Interface changes in an antibody Fv designed against an alphaproteobacterial globin

The target was a globin from Alphaproteobacteria: MSDETITLYEAIGGDATVKALTRRFYELMDTLPEAAHCRAVHPPDLSGSEEKFYDYMTGYLGGPPIYMQKRGHPMLRRRHFVAEIGPLERDEWLLCFRRALDETVAHRKLRELIWPPIEKLAFHMQNKE

The starting Fv, numbered sequentially along each chain, was: VH: QVQLQQSGPRLVRPSQTLSLTCAISGDSLYAGMTYWSWIRQSPSRGLEWLGRTEPFLDGIDDYAVSVKSRITVNPDTSRNQFTLQLNSVTPEDTALYYCARIDLARRVGAWDFDYWGQGTLVTVSS VL: QSALTQPASVSGSPGQSITISCTGTSSDIGGNDYVSWYQQHPDKAPKVLLYEVSPRPSGVSSRFSGSKSGNTASLTISGLQAEDQADYHCSSLANRHTWVFGGGTKLTVL

Here is the predicted structure of the unmutated complex.
């Protein structure tokens, strides 16, 4: 056996943790006044967004590749996101993710492995101003 | 068993574009939190990281400052391979070129390059 | 020019211990624990010996050990063997998203 056999997905607590992370993320988006602009560019029912993000994060962290199995290549779909995303929506999205990450992933080192790529992704997804 | 197999020309003329390919077997280019990099080695500069692609995150790339104006690293998911494109080469770009992987999702805390291609010696001369 | 400074060469006799230093800055070695060491024999790609300062991948001898203090990481090879004659490279994550390498150290076993 090599040096590690455990995935980041397993290390943070597997399916239960990814579900908790994505559920908390959208709960914060739905309830925080500080995230109102980000909330406004999402559909009234967040359950579809939550399901897609859960599928994506599961594969991203090294779990089963369910986003790819259901929806194909993420890059093309991500480039065609319907919402206008400026710096305000981006920052509010990151606020929600940061807090959800801090509340659901116990080990600080693991949180700091996850955060920087997600931060870069949010900046990449900005399509206005 | 992951293997990275390199291909491309070994001689490039100054001012032309150096183009190399790294084909992956035993793994998916599209693995989460996986970084696919190009590294070169020369007697004068030793090992030098050039750049990477991270295809799962919408192809977000990072490049070394020294080559950022001339370099592109491109994923090709349909062929499970990625390429290096280095424009406007000079003799100072003569080096042994490697592709390599970092896998953070399946190897927690391991920011090392765990699999390397076989190396391609590229000479830039007129 | 490399961002990390290593001695150009070191030497030792079979059975001895040697230490190779790798010095950087607060933006790389001093700023994180993502420091790796690679062994490279002639005509071979580098092979990782240590990652995250000190852990060894499966199959790497316990004769290889690593440490870090401030901006300097160290690789120690104990019980030196003829097969240890190789080039040794350190690397570090820098500025959270790039990698830098040392200039390499040629180890000669006398």
């Amino acid at each position: 056996m090599s040096d590690e056999t455990i995935t980041l997905y397993e290390a943070i607590g597997g399916d239960a943790t990814v579900k908790a992370l994505t559920r908390r993320f959208y709960e914060l988006m739905d309830t925080l006044p500080e995230a109102a602009h980000c909330r406004a560019v999402h559909p009234p029912d967040l359950s579809g967004s939550e399901e897609k993000f859960y599928d994506y994060m599961t594969g991203y962290l090294g779990g089963p590749p369910i986003y790819m199995q259901k929806r194909g290549h993420p890059m093309l779909r991500r480039r065609h996101f319907v919402a206008e995303i400026g710096p305000l929506e981006r920052d509010e999205w990151l606020l929600c993710f940061r807090r959800a990450l801090d509340e659901t992933v116990a080990h600080r080192k693991l949180r700091e492995l996850i955060w920087p790529p997600i931060e870069k992704l949010a900046f990449h997804m900005q399509n206005k101003e | 068993q992951v293997q990275l197999q390199q291909s491309g020309p070994r001689l490039v003329r100054p001012s032309q574009t150096l183009s190399l390919t790294c084909a992956i077997s035993g793994d998916s280019l599209y693995a989460g939190m996986t970084y696919w990099s190009w590294i070169r080695q020369s007697p004068s500069r030793g090992l030098e990281w050039l750049g990477r692609t991270e295809p799962f995150l919408d192809g977000i790339d990072d490049y070394a400052v020294s080559v950022k104006s001339r370099i592109t690293v491109n994923p090709d998911t349909s062929r499970n391979q990625f390429t290096l494109q280095l424009n406007s080469v000079t003799p100072e770009d003569t080096a042994l070129y490697y592709c390599a992987r970092i896998d953070l999702a399946r190897r927690v805390g391991a920011w090392d390059f765990d699999y390397w291609g076989q190396g391609t010696l590229v000479t830039v001369s007129s | 020019q490399s961002a990390l400074t290593q001695p150009a060469s070191v030497s030792g006799s079979p059975g001895q211990s040697i230490t190779i230093s790798c010095t950087g800055t607060s933006s790389d070695i001093g700023g994180n624990d993502y420091v790796s060491w690679y062994q490279q024999h002639p005509d071979k790609a580098p092979k990782v010996l240590l990652y995250e300062v000190s852990p060894r991948p499966s199959g790497v001898s316990s004769r290889f050990s690593g440490s870090k203090s401030g901006n300097t990481a160290s690789l120690t090879i104990s019980g030196l063997q003829a097969e240890d004659q190789a080039d040794y490279h350190c690397s570090s994550l820098a500025n959270r998203h790039t990698w830098v390498f040392g200039g390499g150290t040629k180890l000669t076993v006398l």

Every structure and binding outcome described here came from computational prediction rather than measurement.

1. The first design carried VH Arg106Ser, and predicted binding improved relative to the starting baseline. In CDR-H3, arginine had packed against target Thr7, whereas serine only grazed Thr5, Ile6 and Thr7. Elsewhere, VH Phe56 gained packing with target Pro74, while target Lys120 gained a backbone hydrogen bond from VH Asp61 and packing from VH Asp62. The benefit may therefore have been indirect. This design became the baseline.

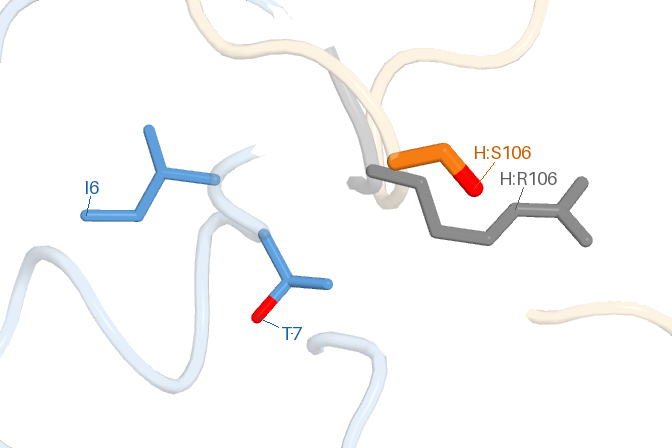
VH Arg106Ser beside target Ile6 and Thr7, with the old side chain in gray, the new one in orange and target residues in blue. Dashes in these pictures mark polar contacts in a single prediction; the description keeps to bonds found in a majority of the models.

2. With VH Ser106Thr, the Fv was predicted to bind less readily. Threonine brushed the same target residues as serine, but VH Phe56 lost its packing against target Pro74. The branched side chain may have shifted how the Fv sat, and serine was retained.

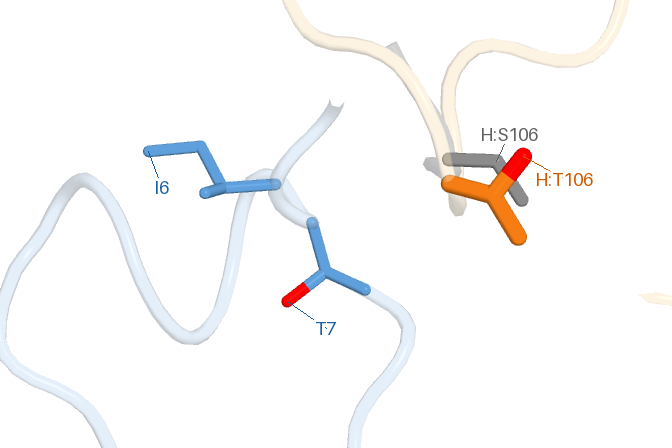
VH Ser106Thr beside target Ile6 and Thr7.

3. Modelled binding strength for VH Asp58Ala was far lower than for the baseline. This CDR-H2 aspartate had hydrogen-bonded to the backbone of target Leu76 and Arg77 and to His124, while resting against Leu76 and His124. The variant could not be placed reliably on the target, plausibly because alanine has no side-chain oxygens to accept hydrogen bonds.

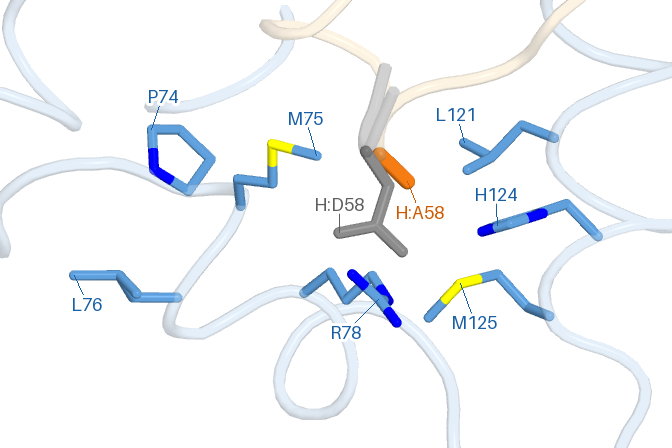
VH Asp58Ala among target residues including Met75, Leu76 and His124.

4. The VH Leu57Phe design showed much poorer predicted binding. In CDR-H2, leucine had occupied a hydrophobic patch formed by target Tyr56, Tyr60, Pro117 and Leu121. Phenylalanine yielded no dependable model of the complex, suggesting that size and shape mattered here as well as hydrophobicity.

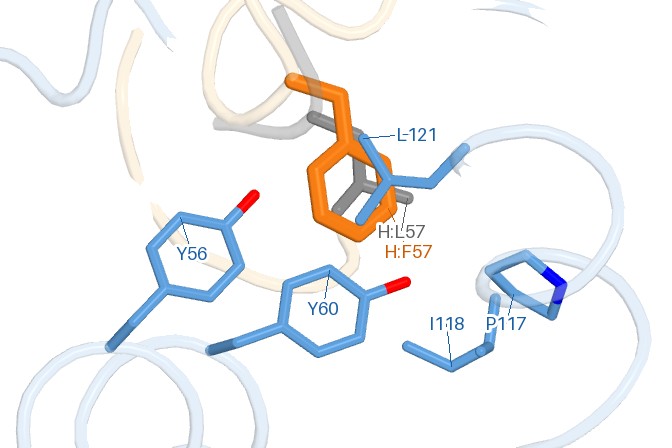
VH Leu57Phe with target Tyr56, Tyr60, Pro117, Ile118 and Leu121.

5. VH Met33Leu + VL Pro57Lys was expected to bind far less strongly than the baseline. The CDR-H1 methionine had lain against target Leu8 and Tyr60, sharing a main-chain hydrogen bond with Tyr60, whereas the CDR-L2 proline had made no consistent contact. The variant's binding geometry was uncertain. Loss of methionine's flexible fit was a possible cause, but neither change was tested alone.

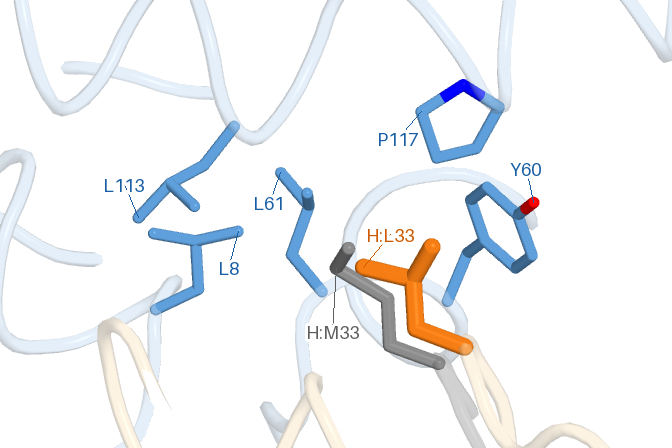
VH Met33Leu near target Leu8, Tyr60 and Leu61.

6. In comparison to the baseline, the Fv carrying VH Asp58Thr + VL Tyr51His showed a large loss of computed affinity. No reliable complex emerged. The VL framework tyrosine had lacked a stable target contact, while neutral, branched threonine was unlikely to reproduce the aspartate's hydrogen bonds. This reading agreed with VH Asp58Ala, although the VL change could also have contributed.

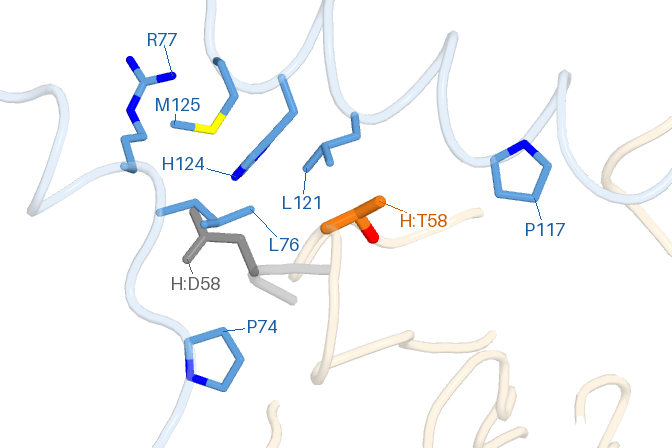
VH Asp58Thr, superimposed on the earlier design's pose, near target Leu76, Arg77 and His124.

7. For VL Tyr51Leu, predicted binding deteriorated relative to the baseline. Neither residue engaged the target consistently, so direct contacts did not explain the result. Packing was lost between VH Phe56 and target Pro74 and between VH Asp62 and target Lys120, hinting that the framework tyrosine supported the interface indirectly.

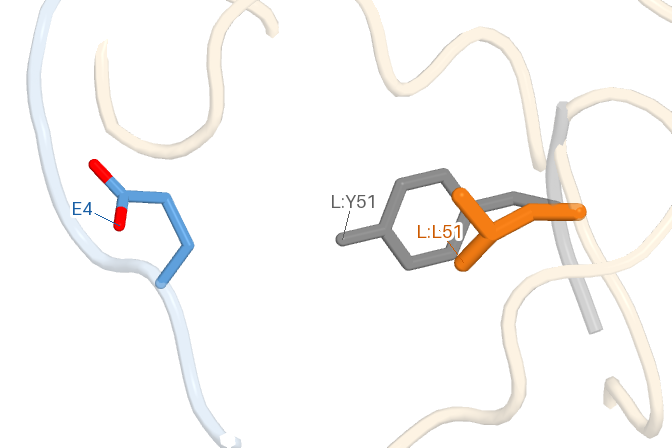
VL Tyr51Leu with target Glu4.

8. Bearing VH Gly32Met, the Fv was modelled as binding far less readily. The CDR-H1 glycine had lightly touched target Gly59 and Tyr60, and the variant had no well-defined placement. There may have been no room for a long side chain, or the loop may have needed glycine's backbone freedom.

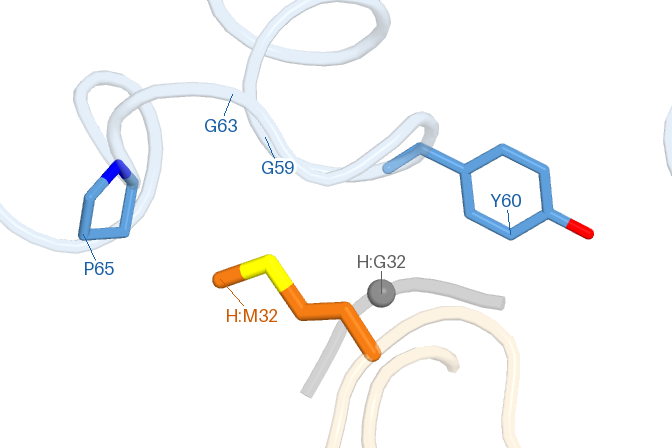
VH Gly32Met near target Gly59, Tyr60, Gly63 and Pro65.

9. Computed binding strength for VH Asp61Glu was higher than for the baseline. The CDR-H2 aspartate had made a backbone hydrogen bond to target Lys120. Glutamate, longer but equally charged, only skimmed that lysine, and VH Asp62 ceased to pack against it. These contacts did not account for the gain. The change joined VH Arg106Ser in the baseline.

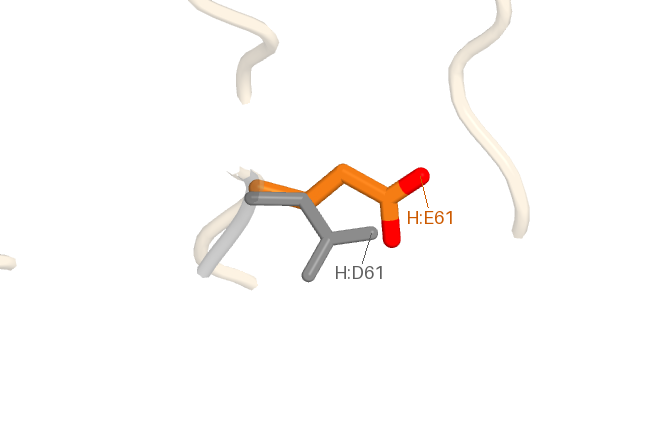
VH Asp61Glu, with no target residue close enough to be drawn.

10. The VL Arg96Lys design showed essentially unchanged predicted binding. In CDR-L3, arginine had packed against target Pro116 and formed a salt bridge with Glu119. Lysine kept only a faint contact with Pro116, while VH Asp62 regained its packing with target Lys120. The salt bridge thus seemed dispensable or compensated for, and the baseline kept arginine.

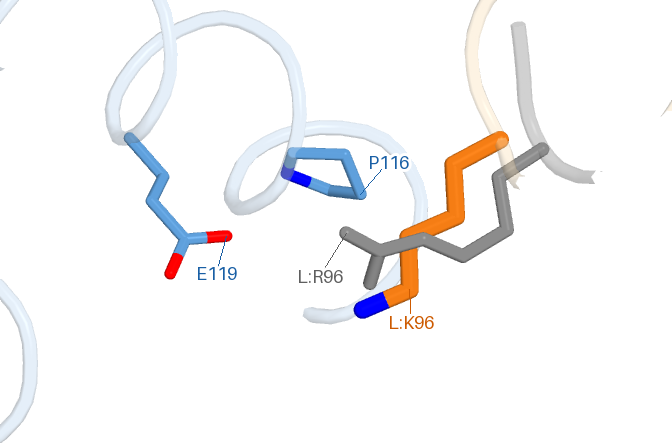
VL Arg96Lys with target Pro116 and Glu119.

11. VH Ser106Arg + VH Trp111Tyr was predicted to bind more strongly than the baseline. In CDR-H3, the restored arginine, like serine, only grazed target Thr5, Ile6 and Thr7, and tyrosine preserved tryptophan's packing against target Leu113. VH Val108 gained contact with target Thr7. Because serine had earlier outranked arginine, the smaller aromatic ring was a plausible source of the gain, but no design isolated it. Both changes were carried forward.

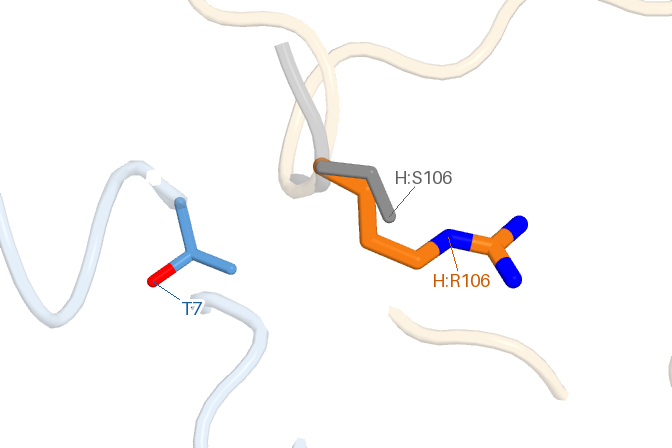
VH Ser106Arg beside target Thr7.

12. Compared with this baseline, the Fv carrying VH Leu57Phe showed a large loss of predicted affinity. This time the ring could be placed. It retained leucine's contacts with target Tyr56, Tyr60, Pro117 and Leu121 and reached Ile118, while VH Asp58 gained packing with target Met75. Phenylalanine had now fared badly in both backgrounds, so the added contacts may have reflected crowding.

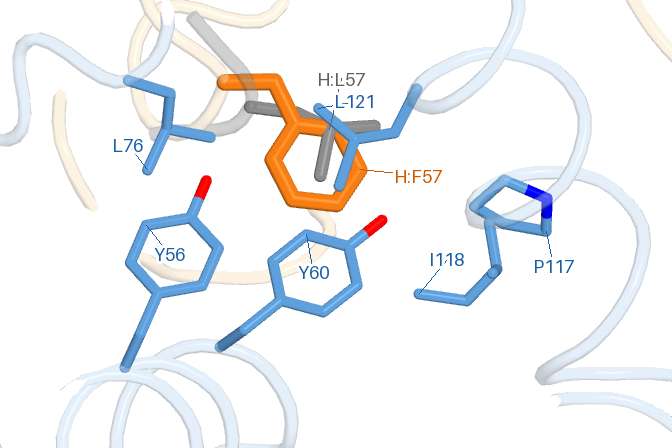
VH Leu57Phe among target Tyr56, Tyr60, Leu76, Pro117, Ile118 and Leu121.

13. For VH Arg107Asp + VH Gly109Ser, modelled binding deteriorated sharply. In CDR-H3, aspartate brushed target Ile6 where arginine had made no lasting contact, and serine grazed target Lys109 where glycine had grazed Leu113. VH Arg106 gained a main-chain hydrogen bond with target Ile6, but VH Val108 lost its packing with target Thr7, as did VL His97 with target Pro116 and Lys120. Charge reversal, loss of glycine or both may have reshaped the loop.

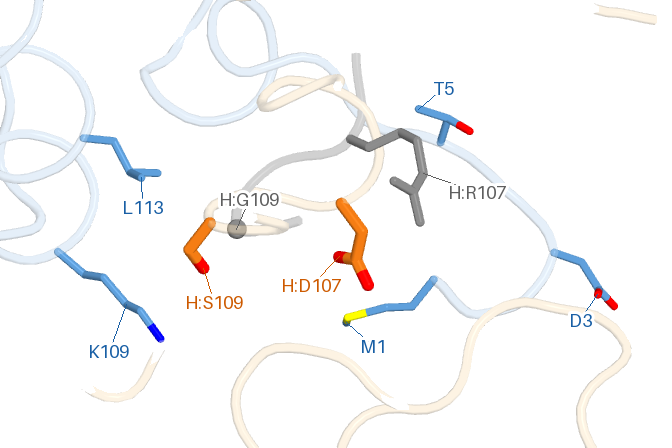
VH Arg107Asp + VH Gly109Ser near target Asp3, Thr5, Lys109 and Leu113.

14. With VH Arg106Leu + VH Tyr111Phe, the Fv was expected to bind far less readily. Leucine stayed in marginal contact with target Thr5, Ile6 and Thr7, and phenylalanine still rested on target Leu113, so the contacts offered no explanation. Both changes removed polar groups, but their effects could not be separated.

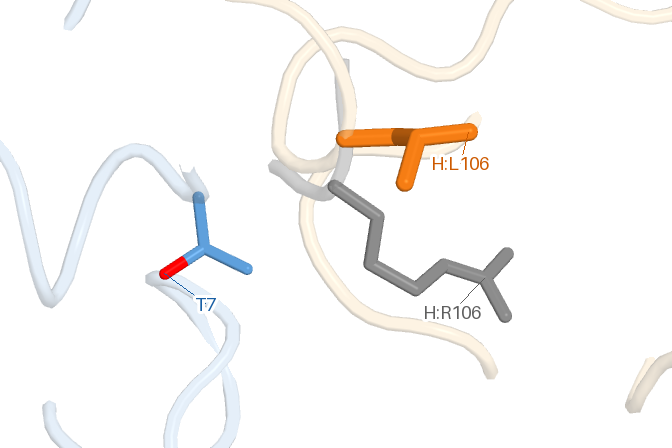
VH Arg106Leu beside target Thr7.

Design 11 ranked highest, with a confidently modelled interface and far better predicted binding than the start. Because VH position 106 had returned to arginine, its net changes were VH Asp61Glu + VH Trp111Tyr: VH: QVQLQQSGPRLVRPSQTLSLTCAISGDSLYAGMTYWSWIRQSPSRGLEWLGRTEPFLDGIEDYAVSVKSRITVNPDTSRNQFTLQLNSVTPEDTALYYCARIDLARRVGAYDFDYWGQGTLVTVSS VL: QSALTQPASVSGSPGQSITISCTGTSSDIGGNDYVSWYQQHPDKAPKVLLYEVSPRPSGVSSRFSGSKSGNTASLTISGLQAEDQADYHCSSLANRHTWVFGGGTKLTVL

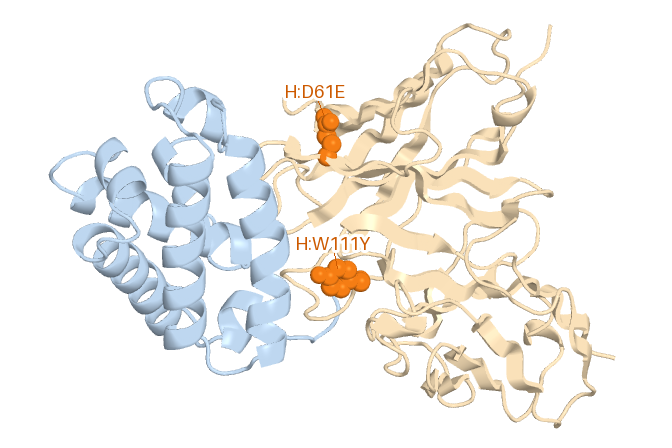
The final complex, with the target in pale blue, the Fv in pale orange and side chains that differ from the start as orange spheres.

Overall, the predictions favored an interface centred on CDR-H2. VH Phe56 and Leu57 supplied hydrophobic packing around target Tyr56 and Tyr60, VH Asp58 hydrogen-bonded to target His124 and the Leu76 and Arg77 backbone, and VH Ile60 lay against target Lys120, Leu121 and His124. In CDR-H1, aromatic VH Tyr30 covered target Met68, His73 and Pro74, and flexible VH Met33 spanned target Leu8 and Tyr60. VH Ala105 and Val108 also engaged target Leu8, while VH Tyr111 and VL Tyr34 presented rings to target Leu113. Acidic VH Asp62 and VL Glu52 paired with target Lys120 and Lys109, respectively.

The predictions also favored glutamate at VH 61 and tyrosine at VL 51, and tolerated either arginine or lysine at VL 96. They argued against phenylalanine at VH 57, removal of the carboxylate at VH 58, bulk at VH Gly32 and threonine at VH 106. On the evidence of paired changes only, they favored keeping VH Met33, Arg107 and Gly109, and avoiding nonpolar replacements at VH 106 and 111 together.